Substitutions in a nanobody directed at putative aminotransferase A

The starting design is a nanobody modelled against putative aminotransferase A from Bacillota, possibly one domain of that protein. Structures and reported effects on binding all come from computation rather than experiment. Numbering is sequential along each chain, not by antibody convention.

Target: MTSDLSVYETNMNLLYDKLTALGFEVERPGGTFYIFPKALEEDANAFCMKAREFDLLLVPSDSFGVKGYVRLAYCIDTEKVKRSLPALEKLAAAYRK

Starting design: QVQLQESGGGLVQAGSSLRLACAATGSTSIFHIMGWYRQAPGKQRGMVAIITNGGHARYADSVKGRFTISRDNAKNTVYLQMNSLKPEDTATYYCHADDFDDSAILSDDEDYWGQGTQVTVSS

Co-folded model of the target and the binder:
Amino acid sequence: MTSDLSVYETNMNLLYDKLTALGFEVERPGGTFYIFPKALEEDANAFCMKAREFDLLLVPSDSFGVKGYVRLAYCIDTEKVKRSLPALEKLAAAYRK
Amino acid sequence: QVQLQESGGGLVQAGSSLRLACAATGSTSIFHIMGWYRQAPGKQRGMVAIITNGGHARYADSVKGRFTISRDNAKNTVYLQMNSLKPEDTATYYCHADDFDDSAILSDDEDYWGQGTQVTVSS
């Protein structure tokens, strides 16, 4: 059985690489189960509502008091992470132009 | 209604130990992530320790080697064993639980916070 730590690192890398390729401002996570990209509009709540149209449940980040960011959990099945990558592309595309 | 109830805080001298507990009620499922955050006056709430329902834990650098998180899924309870306490550990400690909606692709759905328990470490 693959260690859960190695699975979580794989998931984090998949999300980080996709988010950066799509132009999100995001820091690589250092020691949590969450990654925090900056929302693609000023109102992070509005961004989260838009993400739901693509079946992405994101949470505005309040845990560090930083406005304008959203939280993605990556301690999930890698197949869900892989399915999220095209959905993130569609989400980012809705904000291009 | 999901409620998180913290216990085990108090006033102790530096070098002492405390054990926090947080029991969740009103939920029919095992939370995917449970954890502890802390907030000192005038500061942002920061992660201390988090643990998955499979038992994999992550810690803030400032507490590694001193604090241990554990959980009992049957009791829907998360614990924080705090050893070698320092004055800088003084804060309100909040229990956090996060559930996922498995029907969504990225499924971080609802999270819950306890009311907090005070830990004060005197020199």

The binder's I33 in CDR1 and I50, T52 and R58 in CDR2 gather around target F33. In CDR3, I105 and L106 lie along target residues 55 to 57, while D98, D108 and D111 form salt bridges with target R71.

The first variant, R58K, is predicted to be affinity-neutral and is not kept. In CDR2, lysine retains arginine's positive charge and its packing on target G31 and F33. It trades a hydrogen bond to the target T32 backbone for packing on that residue, while binder I33 loses contact with target F33.

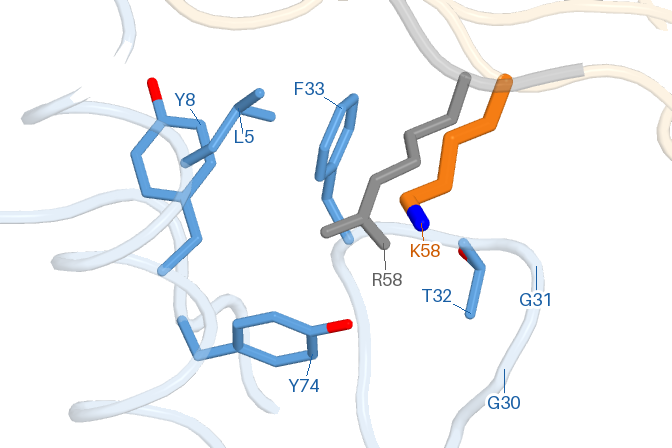
R58K beside target G31, T32 and F33, with the old side chain gray, the new one orange and target residues blue. The close-ups each come from a single predicted structure, whose polar contacts are dashed; only those that persist from model to model count as bonds in the text.

After T52S+F100Y+D111G, the binder is expected to lose affinity, and its placement becomes uncertain. Originally T52 packs on target Y8, F33 and C75, F100 covers target A73, C75 and I76, and D111 pairs with target R71. The lost methyl, added hydroxyl or removed charge could each be responsible.

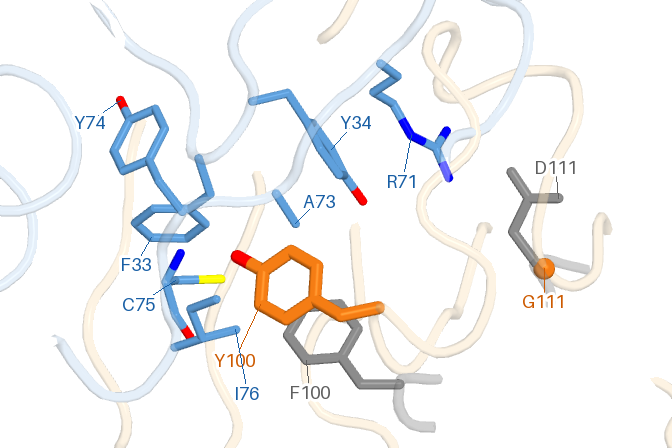
F100Y and D111G, overlaid on the earlier pose, near target R71, A73, C75 and I76.

The computed affinity of H56A+S103D comes out behind the starting design, with no reliable pose. Alanine cannot make the hydrogen bond from H56 to target D4. S103 only grazes target D55, but an aspartate there might be repelled by it.

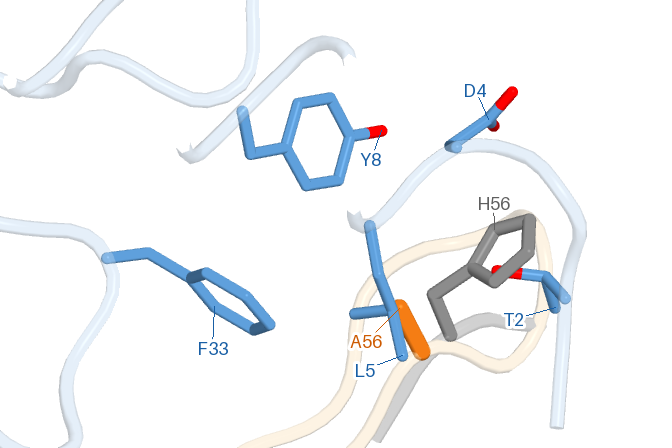
H56A near target D4, L5 and Y8.

Y59S shows unchanged predicted binding and is not adopted. This CDR2 tyrosine just brushes target G31 and serine makes no lasting contact, so the ring seems dispensable. Binder W113 gains a hydrogen bond to target S63.

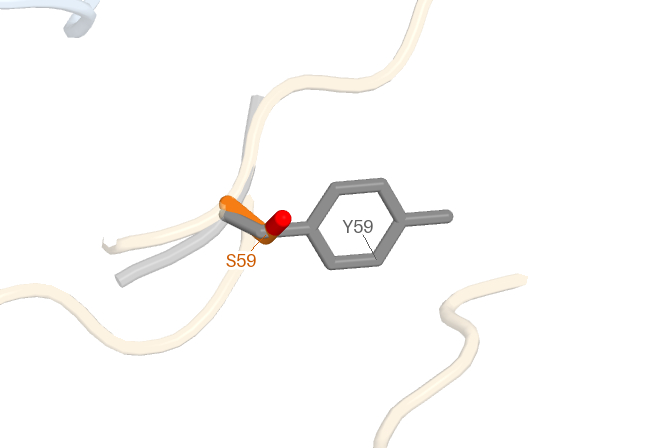
Y59S, with no target residue close enough to be drawn.

I105Y is classed as neutral for predicted affinity and is set aside. Like isoleucine, tyrosine bonds backbone to backbone with target D55 and packs on target D55, R83 and S84. It exchanges target L56 for A87 and takes over binder L106's backbone bond to target L57, suggesting room for a larger residue without net benefit.

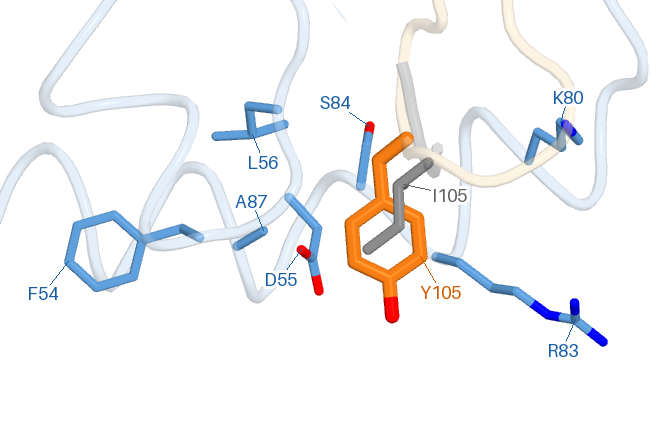
I105Y among target D55, L56, R83, S84 and A87.

With D108V, modelled affinity stays level, and the starting design stands. Valine keeps the packing on target V59 but loses target A73 and the salt bridge to target R71. That bridge appears expendable, although new hydrogen bonds from binder H32 and W113 to target C75 and S63 may compensate.

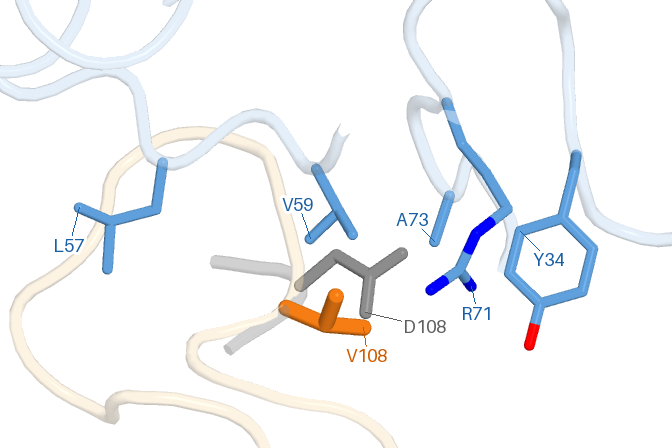
D108V beside target V59, R71 and A73.

R58F falls behind in predicted affinity and yields no trustworthy pose. Arginine packs on target G31 and F33 and bonds to the target T32 backbone. Since lysine is tolerated without that bond, the site may prefer a flexible, positive side chain to a rigid ring.

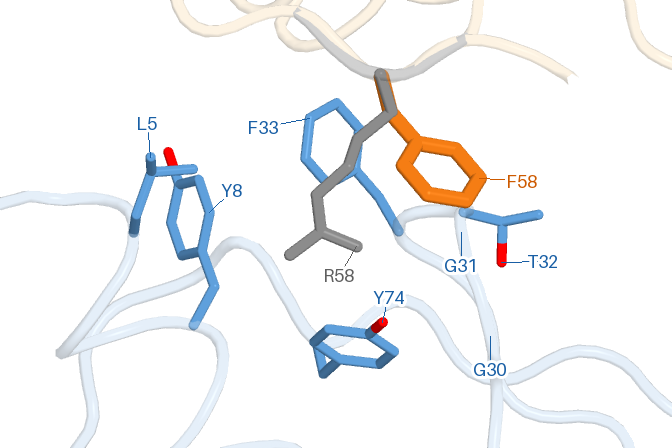
R58F, overlaid on the earlier pose, near target G31, T32 and F33.

H32N+D108G shows reduced predicted binding, and the model cannot place it with confidence. H32, in CDR1, has no stable target contact, whereas D108 touches target V59, R71 and A73. The paired result does not reveal which substitution is costly.

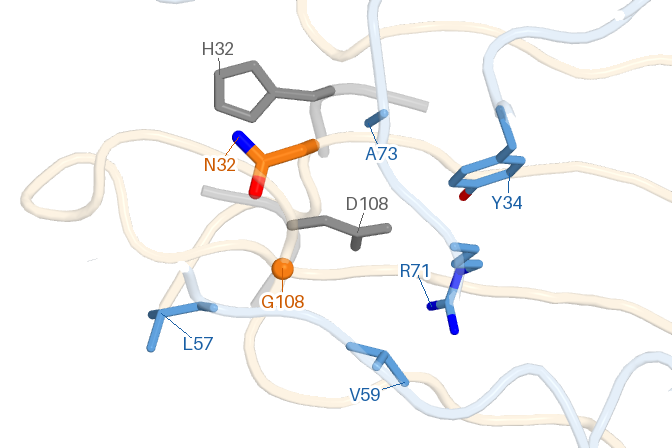
D108G and H32N, with target V59, R71 and A73.

H56A+A104G+D109G is predicted to enhance affinity and becomes the best design so far. A56 packs on target L5 in place of histidine's bond to target D4. A104 had packed on target L57 and bonded through its backbone to target K80, and D109 had also packed on L57; both glycines make only glancing contacts. Added flexibility or reduced charge may help CDR3 settle, but no substitution can be credited alone. H56A is evidently acceptable here, which casts suspicion on its earlier partner, S103D.

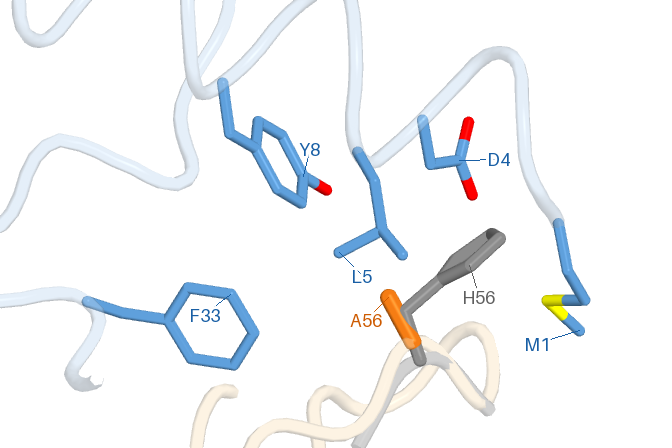
H56A beside target D4, L5 and F33.

After G54Q+D98K, the binder is expected to suffer a large loss in affinity, with no dependable pose. G54, in CDR2, skims target D4, while D98 hydrogen-bonds to target Y34 and pairs with target R71. Lysine would put a positive charge against that arginine, a plausible cause, though glutamine's bulk may contribute.

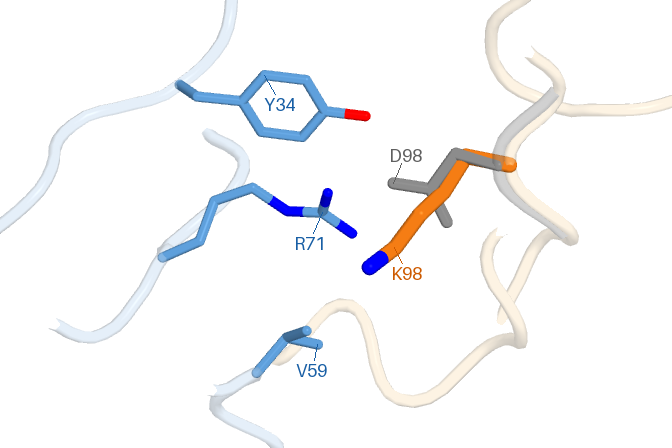
D98K, overlaid on the earlier pose, near target Y34 and R71.

I105L comes out even with the best design so far in computed affinity and is not retained. Leucine, similarly sized and hydrophobic, preserves the backbone bond to target D55 and the packing on target D55, R83 and S84. Binder L106 loses its backbone bond to target L57.

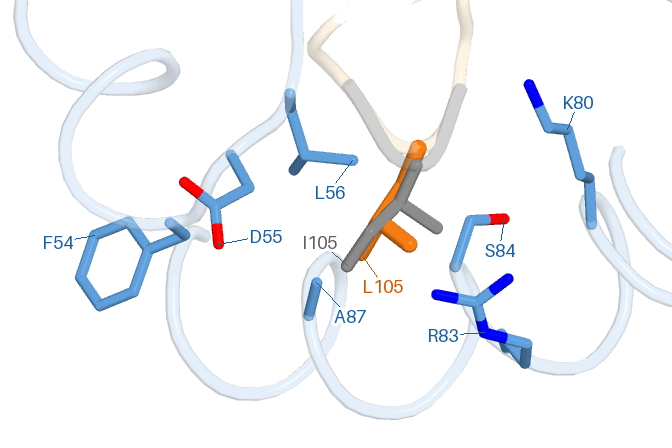
I105L among target D55, R83 and S84.

D98K+I105E+D108M shows sharply reduced predicted binding, and its position is unresolved. It removes the D98 and D108 salt bridges to target R71 and puts a negative charge where I105 packs beside target D55. A second large loss involving D98K points toward that charge reversal without isolating it.

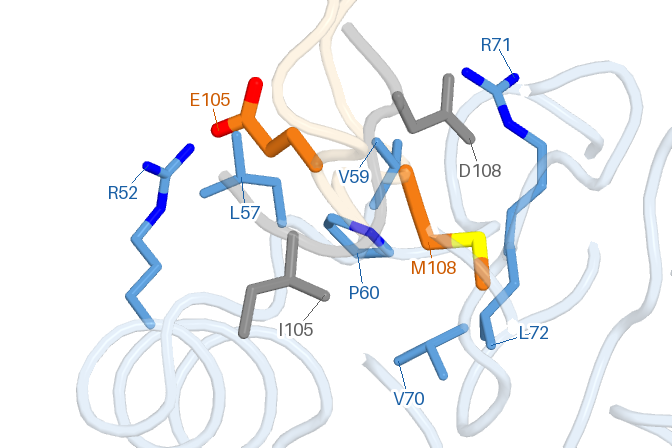
I105E and D108M, overlaid on the earlier pose, with target L57, V59 and R71.

D108G is classed as affinity-enhancing in the model and is carried forward. Aspartate's packing on target V59 and salt bridge to target R71 give way to backbone hydrogen bonds with target L57 and R71. Binder R58 gains a bond to target Y74 and binder H96 packs on target Y34 and F64, while binder S107 loses its bond to target K80. Glycine probably lets the main chain approach more closely. The earlier loss with H32N+D108G may therefore reflect H32N or the different background.

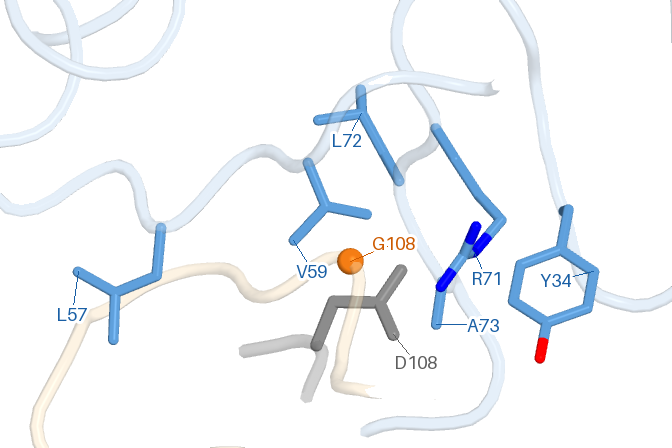
D108G beside target L57, V59 and R71.

With S107G, the binder is expected to lose affinity relative to the best design so far. Serine bonds backbone to backbone with target A73, whereas glycine only grazes target L57, and binder G108 loses its bond to target R71. Another glycine may leave this stretch too loose.

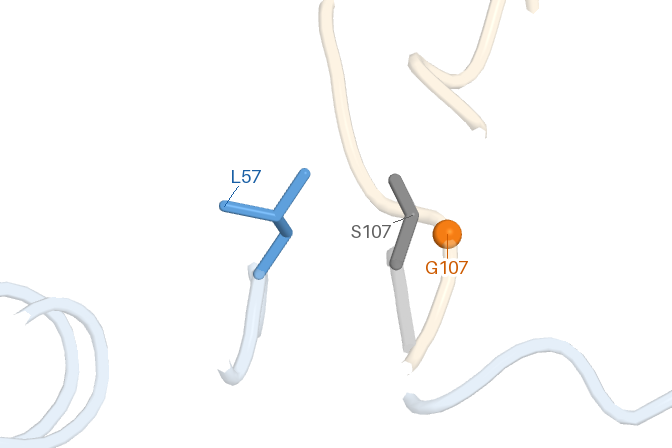
S107G near target L57.

S103G also comes out behind in predicted affinity. Serine and glycine both make marginal contact with target L57, so direct contacts do not explain the loss. The bond from binder G108 to target R71 again disappears, hinting at an effect on loop shape.

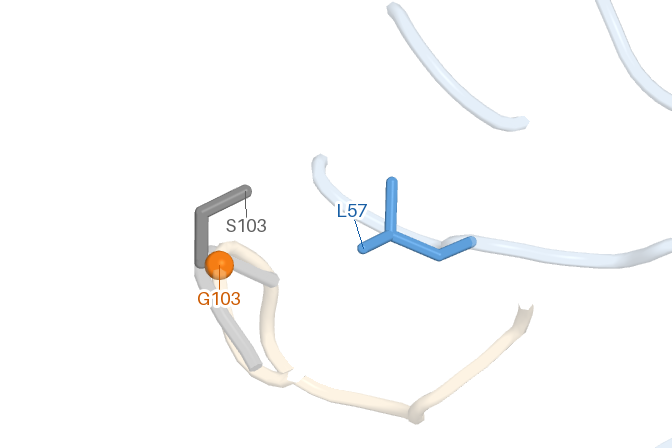
S103G near target L57.

G108I shows reduced predicted binding. Glycine's backbone bonds to target L57 and R71 vanish, and isoleucine merely brushes target R52. Binder L106 and S107 also lose their backbone bonds to target L57 and A73. Valine was tolerated in the starting design, so bulk seems costly specifically against the close fit that glycine allows.

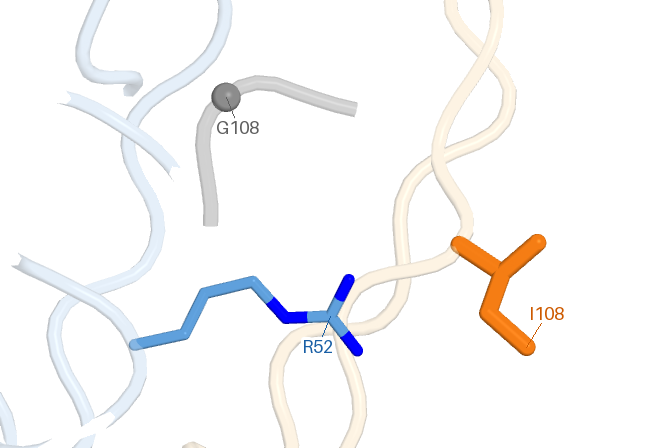
G108I near target R52, with the earlier binder overlaid on the new pose.

F100L is predicted to enhance affinity and joins the best design so far. Phenylalanine packs on target A73, C75 and I76, while leucine keeps only A73, and binder L106 gains contact with target L15. The smaller side chain may let CDR3 seat better, though the contacts do not fully explain the gain.

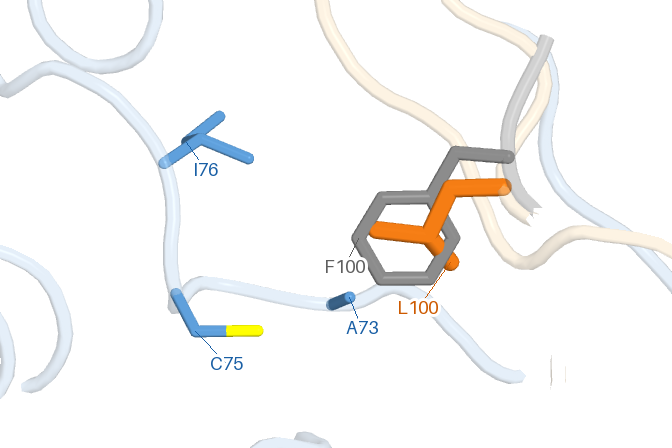
F100L beside target A73, C75 and I76.

After N53D+I105L, the binder is expected to gain affinity, and both substitutions are kept. Neither asparagine nor aspartate at this CDR2 position holds a target contact. L105 retains isoleucine's contacts with target D55, R83 and S84 but not L56. I105L alone was neutral in an earlier background, so the source of the gain is unclear.

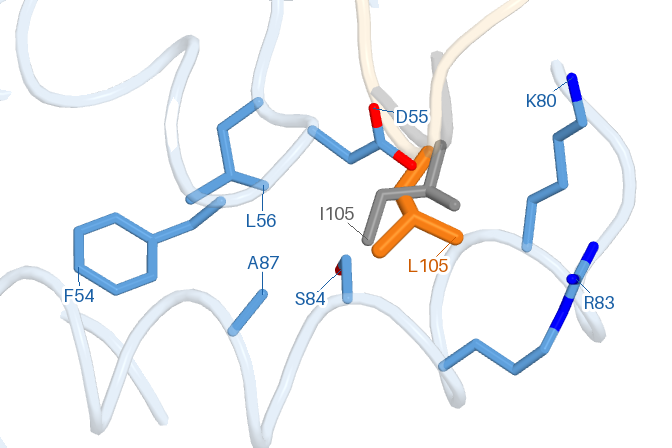
I105L among target D55, L56, R83 and S84.

This last variant is the best overall, carrying N53D+H56A+F100L+A104G+I105L+D108G+D109G. Its predicted binding is far better than that of the starting design, and its interface is modelled with confidence.

Final design: QVQLQESGGGLVQAGSSLRLACAATGSTSIFHIMGWYRQAPGKQRGMVAIITDGGAARYADSVKGRFTISRDNAKNTVYLQMNSLKPEDTATYYCHADDLDDSGLLSGGEDYWGQGTQVTVSS

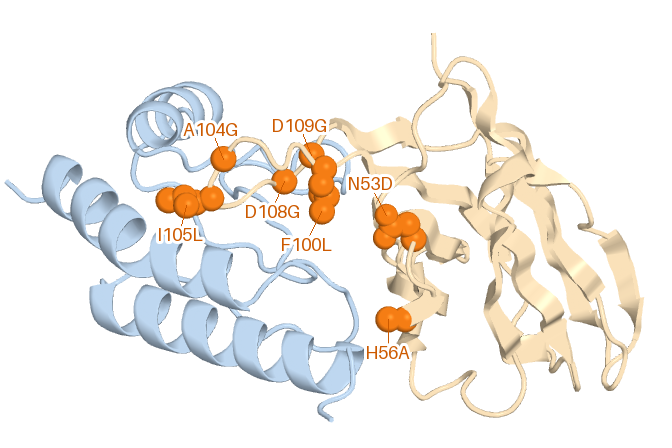
The final complex, with the target pale blue, the binder pale orange and the substituted side chains as orange spheres.

The predictions favor a binder whose CDR3 main chain, from 105 to 108, hydrogen-bonds to target D55, L57, R71 and A73. That arrangement does best with glycine at binder position 108 and serine at 103 and 107. Binder L106 supplies hydrophobic packing on target L15, L56 and L72, position 105 accepts isoleucine, leucine or tyrosine, and position 100 prefers leucine to phenylalanine. Binder D98 and D111 complement target R71, although neither was changed alone. Around target F33, the favored design keeps binder I33, I50 and T52 and a long, positive side chain at 58, while binder Y37, H96 and W113 pack on target F64.

The modelled results argue against phenylalanine at binder position 58, restoring bulk at 108 and adding glycine at 103 or 107. On the weaker evidence of combined substitutions, they also discourage a positive charge at 98 and acidic residues at 103 or 105, near target D55.